Designing a nanobody against a ribosomal protein eL8/eL30/eS12/Gadd45 domain-containing protein

Target sequence: MNNKDKALNLLGLAQRAGKLVTGQGPVLESIRSKRGYYVILAKDASPRSIKQFTDKCHSYEIALNLDYTSEEISRAIGKNRKSCSLTDRGFAKSFASLHR

Starting nanobody, numbered sequentially rather than by an antibody scheme: EVQLVESGGGLVQAGGSLRLSCAASGRTFEENNFGWFRQAPGKERTFVARIVRIGGTTYYADSVKGRFTISRDNAKNTVYLQMNSLKPEDTAIYYCAASRVVGLDSAYVYWGQGTQVTVSS

Modelled complex:
């Protein structure tokens, strides 16, 4: 299993564990409150969304991953979503280690 | 992994310009976000500029806004820092760095060896 597959499985596990926030509004709030430790945004999101998330993550110093499509994210978490945020330090650290 | 080699540093008079280059090799260049950092003697390494891999958005430290421009050339696997209107305060070792994520300085895990920039009055 390659690192991308492991990472997508980890998002699914985080979702089942209640450690993943999904949807644009809640994810942006997780950045502002610094309760989100690692954000994933679909690389095929609109240019406006990509700009919005990169600005926020830069300003609040939160990691932003742009490696996955909306389809890949949605399949991994079982919901039709373009963004999610890991709210557990352990899951965030594990996810980060797969993208070094 | 990514290997990074900086070049283009040197001695320049205040008001002058330099262009730094960062040649990247190894894993796919397009999968990385890049940044420039600098370290003056006895001080911590500080952020200078970054460029996001998707959309190409750039960010700059306040001290260099309007004077420095980061860019990338995917065909040449090279990142540039154009430095204009240089000041003695810009004297430092400049480092190129790469990260798979945007927004977090500690996530830059691949670093070049640095290139010295010295700005004289």
């Amino acid at each position: 299993m390659n690192n991308k597959d492991k990472a997508l499985n980890l998002l699914g596990l985080a979702q089942r564990a209640g450690k993943l926030v999904t949807g644009q509004g809640p994810v942006l709030e997780s950045i502002r409150s610094k309760r989100g430790y690692y954000v994933i945004l679909a690389k095929d999101a609109s240019p406006r969304s990509i700009k919005q998330f990169t600005d926020k993550c830069h300003s609040y110093e939160i990691a932003l991953n742009l490696d996955y499509t909306s389809e890949e994210i949605s399949r991994a978490i079982g919901k039709n979503r373009k963004s999610c945020s890991l709210t557990d330090r352990g899951f965030a650290k594990s996810f980060a280690s797969l993208h070094r | 992994e990514v290997q990074l080699v900086e070049s283009g540093g040197g001695l320049v008079q205040a008001g002058g310009s330099l262009r730094l280059s960062c040649a990247a090799s190894g894993r796919t260049f397009e999968e990385n976000n890049f940044g420039w950092f600098r370290q003056a003697p006895g001080k911590e390494r500080t952020f200078v500029a970054r460029i996001v891999r998707i959309g190409g958005t750039t960010y700059y430290a306040d001290s260099v806004k309007g004077r420095f421009t980061i860019s990338r050339d995917n065909a040449k696997n090279t990142v540039y820092l154009q430095m204009n209107s240089l000041k003695p305060e810009d004297t430092a070792i400049y480092y190129c760095a790469a990260s798979r994520v945007v927004g977090l300085d500690s996530a830059y895990v691949y670093w070049g060896q640095g290139t010295q920039v010295t700005v004289s009055s």

All structures and binding effects described here are computed predictions, not experimental results.

Round 1. What does R50Q, in the binder's CDR2, do to the starting design? Prediction: The mutant is a poorer binder. R50 rests against H58 on a target helix, whereas the shorter, neutral glutamine hardly reaches it. Binder F47 also loses H58, and binder Y59 loses a hydrogen bond to target T54, though binder L104 picks up target E61. The long arginine probably helps hold this cluster together. The starting design remains the baseline.

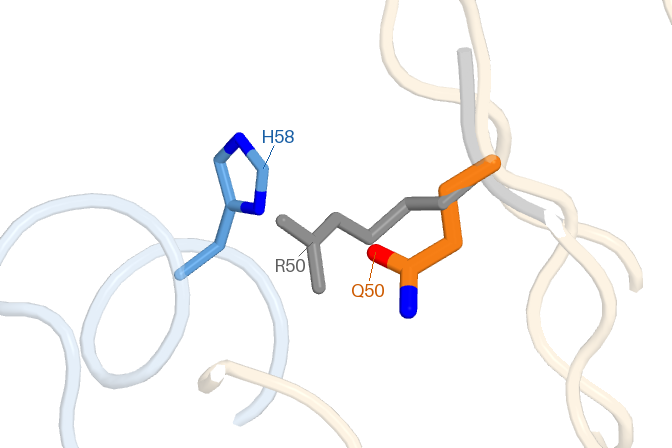
R50Q beside target H58, with the old side chain in gray, the new one in orange and the target in blue. These views use one predicted model apiece and draw its polar contacts as dashes; the discussion ignores those that don't recur across predictions.

Round 2. How does the binder fare with Y59H in CDR2 and V101L in CDR3? Prediction: The modelled interface deteriorates sharply. In the baseline, binder Y59 hydrogen-bonds to the side chains and backbone of target T54 and D55 and lies against H58, while binder V101 sits on target Y38, A63 and L64. The mutant cannot be placed reliably, so its contacts are unknown and neither mutation can be singled out. Both are dropped.

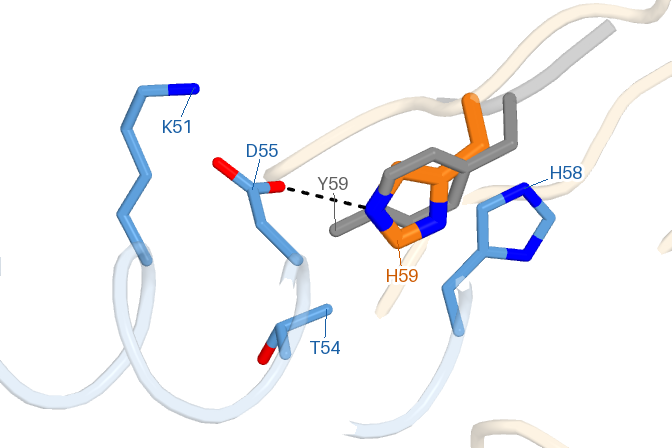
Y59H with target K51, T54, D55 and H58.

Round 3. What follows from V101E and V109A, both in CDR3? Prediction: Affinity falls steeply. The glutamate hydrogen-bonds to target Y38 but gives up valine's packing on A63 and L64. Binder V109 only grazes target R100, and alanine makes no lasting contact. Binder R50 and I54 also slip off target H58 and K43, respectively. A charge on a largely nonpolar patch is a plausible cost, but the two mutations share the result. The baseline stands.

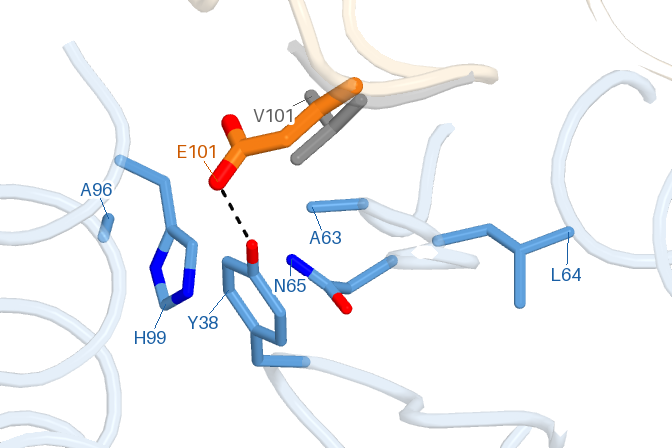
V101E with target residues including Y38, A63 and L64.

Round 4. What about E31R in CDR1 together with D105T in CDR3? Prediction: The modelled interface improves. Binder position 31 has no steady target contact before or after. T105 hydrogen-bonds to target E61, including through the backbone, where D105 made no lasting contact, and binder R50 gains a salt bridge to E61. Both mutations make the binder more positive, which may suit the acidic parts of this site, but this round cannot divide the credit. Both enter the baseline.

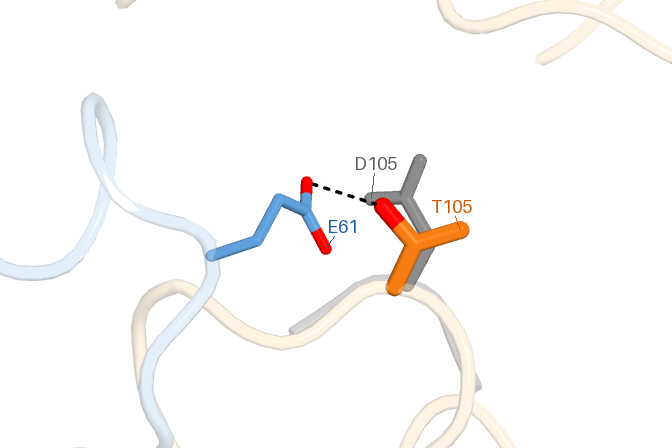
D105T with target E61.

Round 5. How does T57I in CDR2 affect the design? Prediction: Affinity rises. The threonine touches only target K51, while isoleucine spreads across I50, K51 and T54 of the same helix. Binder V52 also picks up contact with target T54. The larger hydrocarbon side chain probably covers more of the helix's nonpolar surface, which includes the carbon stem of the lysine. T57I is carried forward.

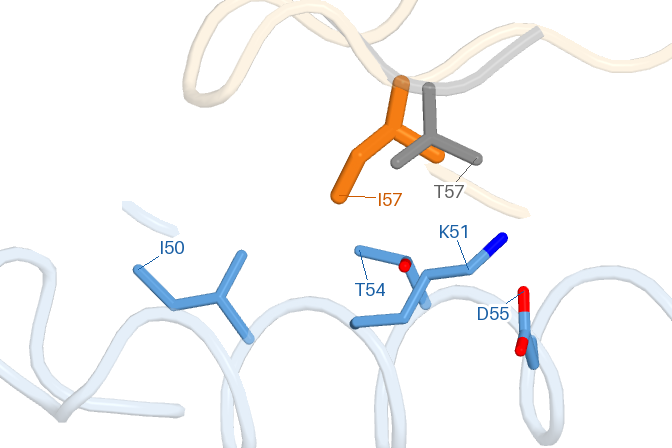
T57I with target I50, K51, T54 and D55.

Round 6. What happens with Y59S in CDR2 and L104N in CDR3? Prediction: The pair is highly damaging. Of the tyrosine's network with target T54, D55 and H58, serine keeps only a hydrogen bond to D55. Binder position 104 moves from target A63 to H58 and E61. Binder R50 and I54 find new contacts on the helix, but binder I57 leaves target T54 and binder T105 loses its bonds to E61. The missing ring may matter, although L104N could contribute too. Neither mutation is kept.

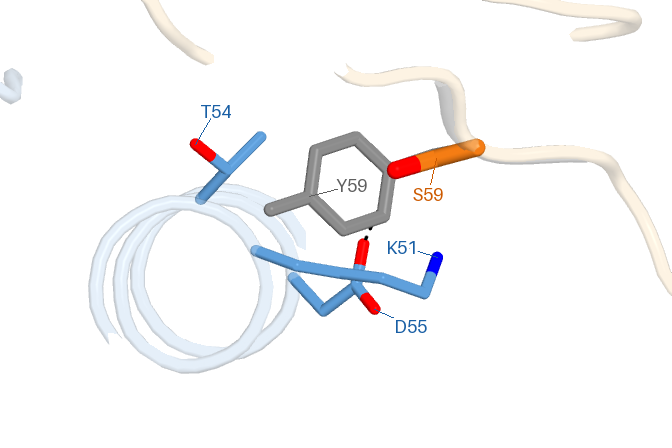
Y59S with target K51, T54 and D55, the old binder laid onto the new pose.

Round 7. What is the effect of T28A in CDR1? Prediction: The mutation is harmless, with no clear gain. Neither threonine nor alanine contacts the target steadily, so trimming this side chain presumably removes nothing the interface uses. The baseline keeps T28.

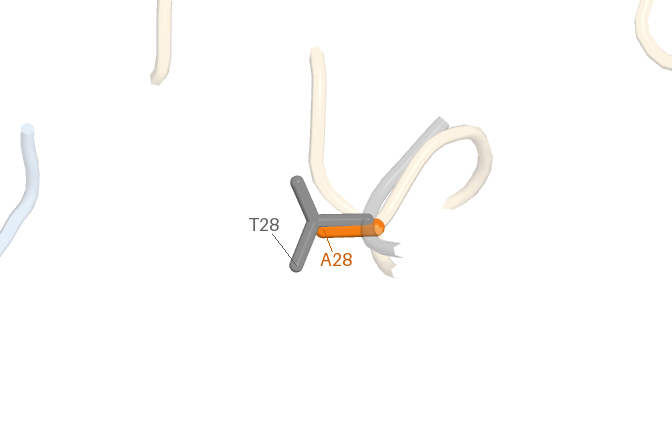
T28A, with no target residue close enough to be drawn.

Round 8. How does R50P in CDR2 compare with the baseline? Prediction: Affinity falls. Binder R50 now packs against target H58, hydrogen-bonds to it and forms a salt bridge with E61, and proline does none of this. Binder V52 and I57 lose target T54, and binder I54 loses L66. New contacts from binder Y59 to H58 and L104 to E61 seem not to compensate. Like glutamine, proline lacks arginine's reach and charge, and it may also strain the backbone. R50 stays.

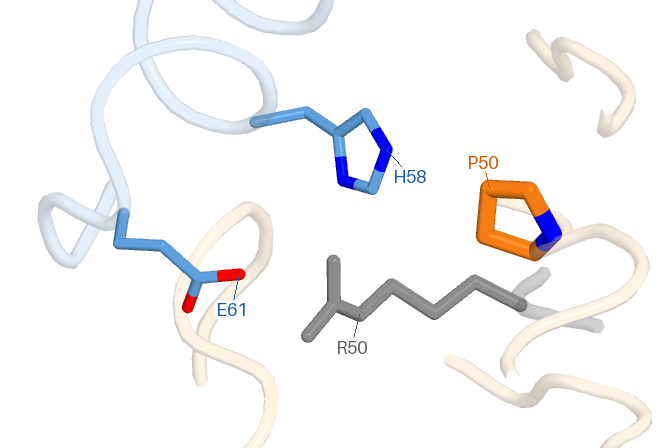
R50P with target H58 and E61.

Round 9. What do V101T and G103E do together in CDR3? Prediction: They give a much poorer binder. Threonine keeps target Y38 and L64 but loses A63. Binder G103 lightly brushes target C57, H58, E61 and I62, whereas the glutamate settles against I62. Binder V102 loses target T54, and T105 its bonds to E61. A hydroxyl on a nonpolar patch and a bulky acid near target E61 are both possible causes. The baseline is unchanged.

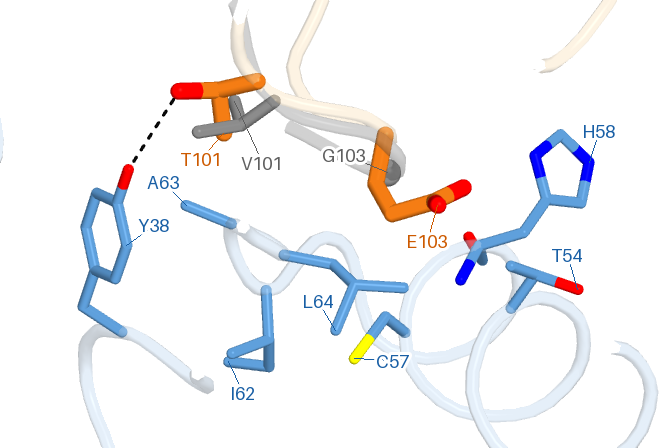
V101T and G103E with target residues including Y38, H58, I62, A63 and L64.

Round 10. What comes of V102L in CDR3? Prediction: The mutation is very harmful. Leucine retains the backbone-to-backbone hydrogen bond with target L64 and the packing on T54, but no longer packs against L64. Binder V101 shifts from target A63 to N65, and binder T105 releases E61, which L104 now touches. Even one extra carbon and a different branch point appear enough to unseat the loop. V102 is retained.

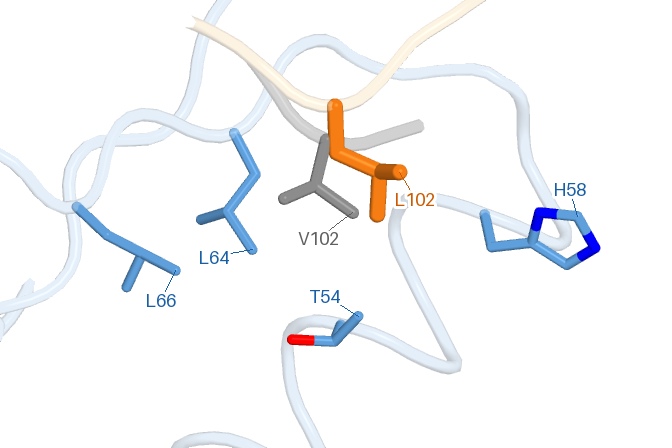
V102L with target T54, H58, L64 and L66.

Round 11. How does the binder respond to R100K in its CDR3? Prediction: The modelled interface deteriorates. Binder R100 forms a salt bridge with target D67 and lies against H99. Lysine loses the bridge and only skims H99. Since the charge is the same, arginine's longer reach and flat, hydrogen-bonding tip are probably what count. The baseline keeps the arginine.

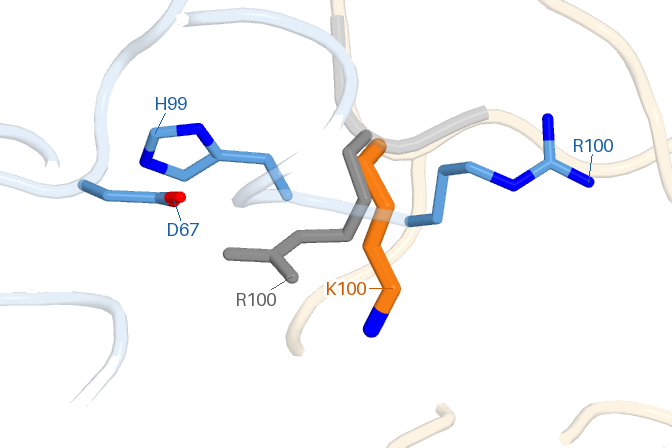
Binder R100K with target D67, H99 and R100.

Round 12. What does V101E in CDR3 do on its own? Prediction: It makes a poorer binder. This time the glutamate keeps the packing on target Y38, A63 and L64, and adds a hydrogen bond to Y38 and a salt bridge to target R100. However, binder T105 loses its bonds to target E61, while L104 moves against that residue. Stripping water from a charged group may cost more than the new bonds return. V101 stays.

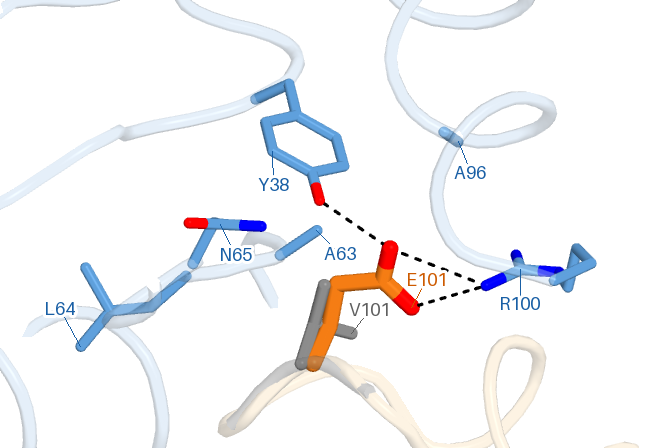
V101E with target residues including Y38, A63, L64 and R100.

Round 13. Where does T105G in CDR3 leave the design? Prediction: Affinity drops sharply. The threonine's hydrogen bonds to target E61 vanish, glycine makes no steady contact, and binder L104 comes to rest on E61. Lost bonds need not be the whole explanation, because glycine also frees the backbone and may make the loop's bound shape harder to hold. The mutation is discarded.

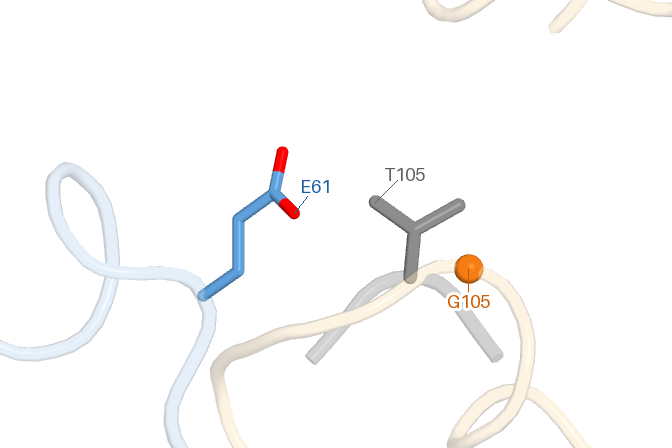
T105G with target E61.

Round 14. What is the result of V52W in CDR2 with G103H in CDR3? Prediction: The combination is severely damaging. In the baseline, binder V52 sits against target T54, and binder G103 lies close to C57, H58, E61 and I62. Both mutations put rings where small residues were, so crowding is plausible, but the mutant has no dependable modelled position in which to check this. Neither is adopted.

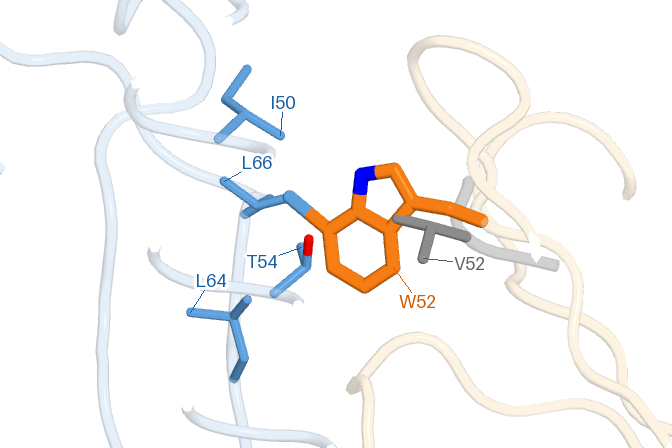
V52W with target I50, T54, L64 and L66.

Round 15. What difference does N32Y make in CDR1? Prediction: The mutation is advantageous. The asparagine has no lasting target contact, while tyrosine packs against target R100 and hydrogen-bonds to its backbone. The long aromatic side chain seems to bridge a gap to the end of the target chain, widening the interface with no loss elsewhere. N32Y joins the baseline.

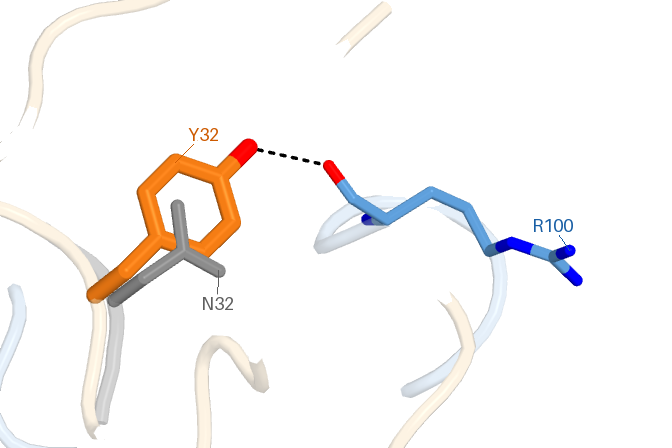
N32Y with target R100.

Round 16. What happens when T105D restores the original CDR3 residue? Prediction: The reversal is tolerated, leaving affinity about the same. Aspartate loses the hydrogen bonds to target E61, and binder R50 loses its salt bridge there, so the contacts do not explain the outcome. These bonds appear dispensable, which points to flexibility as glycine's problem in round 13. It also suggests that E31R contributed in round 4, though it is never tested alone. The baseline keeps T105.

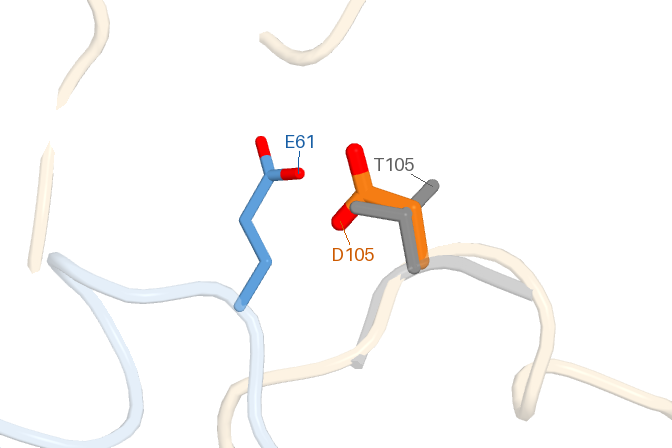
T105D with target E61.

Round 17. How does G103H in CDR3 fare by itself? Prediction: The modelled interface deteriorates greatly. Despite its size, histidine only grazes target E61 and I62 and loses glycine's light contact with C57 and H58. Binder Y32 loses its hydrogen bond to target R100, binder F47 leaves H58, and binder R50 loses its bridge to E61. The loop probably lacks room for a large side chain here, or needs a backbone shape that favors glycine, consistent with rounds 9 and 14. G103 stays.

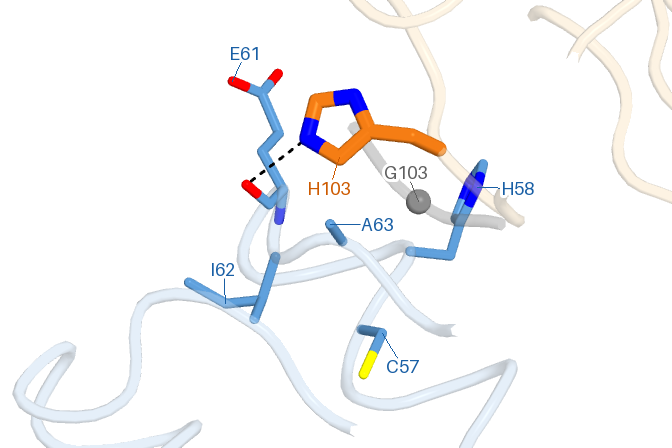
G103H with target C57, H58, E61, I62 and A63.

The best design is the baseline from round 15, carrying E31R, N32Y, T57I and D105T. It is a far better predicted binder than the start, and its interface is modelled with confidence.

Final nanobody: EVQLVESGGGLVQAGGSLRLSCAASGRTFERYNFGWFRQAPGKERTFVARIVRIGGITYYADSVKGRFTISRDNAKNTVYLQMNSLKPEDTAIYYCAASRVVGLTSAYVYWGQGTQVTVSS

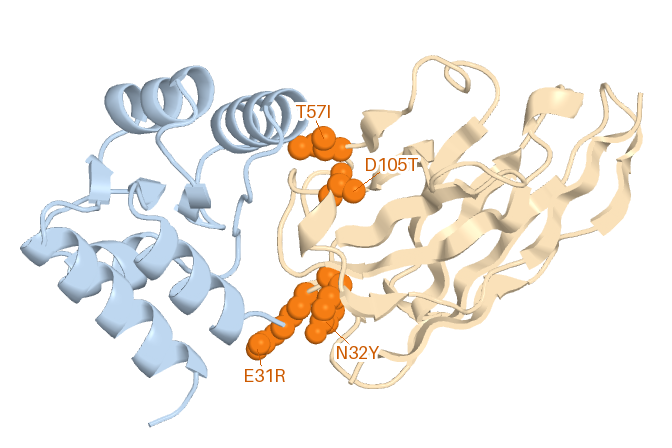
The final complex, with the target in pale blue, the binder in pale orange and the side chains that differ from the start as orange spheres.

What does this target want from a binder? Along the target helix from I50 to H58, the predictions favor nonpolar cover from binder I57 and a long, positive R50 reaching H58. The best design also keeps binder F47, V52 and Y59 there, with the tyrosine supplying both a ring and hydrogen bonds, although mutations at 52 and 59 are tested only in pairs. Binder R53 and I54 hold target L66 and remain untested.

Around target Y38, A63 and L64, the predictions favor a closely fitted CDR3, with compact valines at binder 101 and 102, a backbone bond to L64, and glycine at 103. They prefer arginine at binder 100 for target D67, and tyrosine at binder 32 for target R100. Threonine and aspartate both serve at binder 105.

The predictions argue against shortening the arginines at binder 50 and 100, placing a negative charge at 101, adding bulk at 102 or 103, and putting glycine at 105. Throughout, they favor extending the interface where there is room while leaving its snug center intact.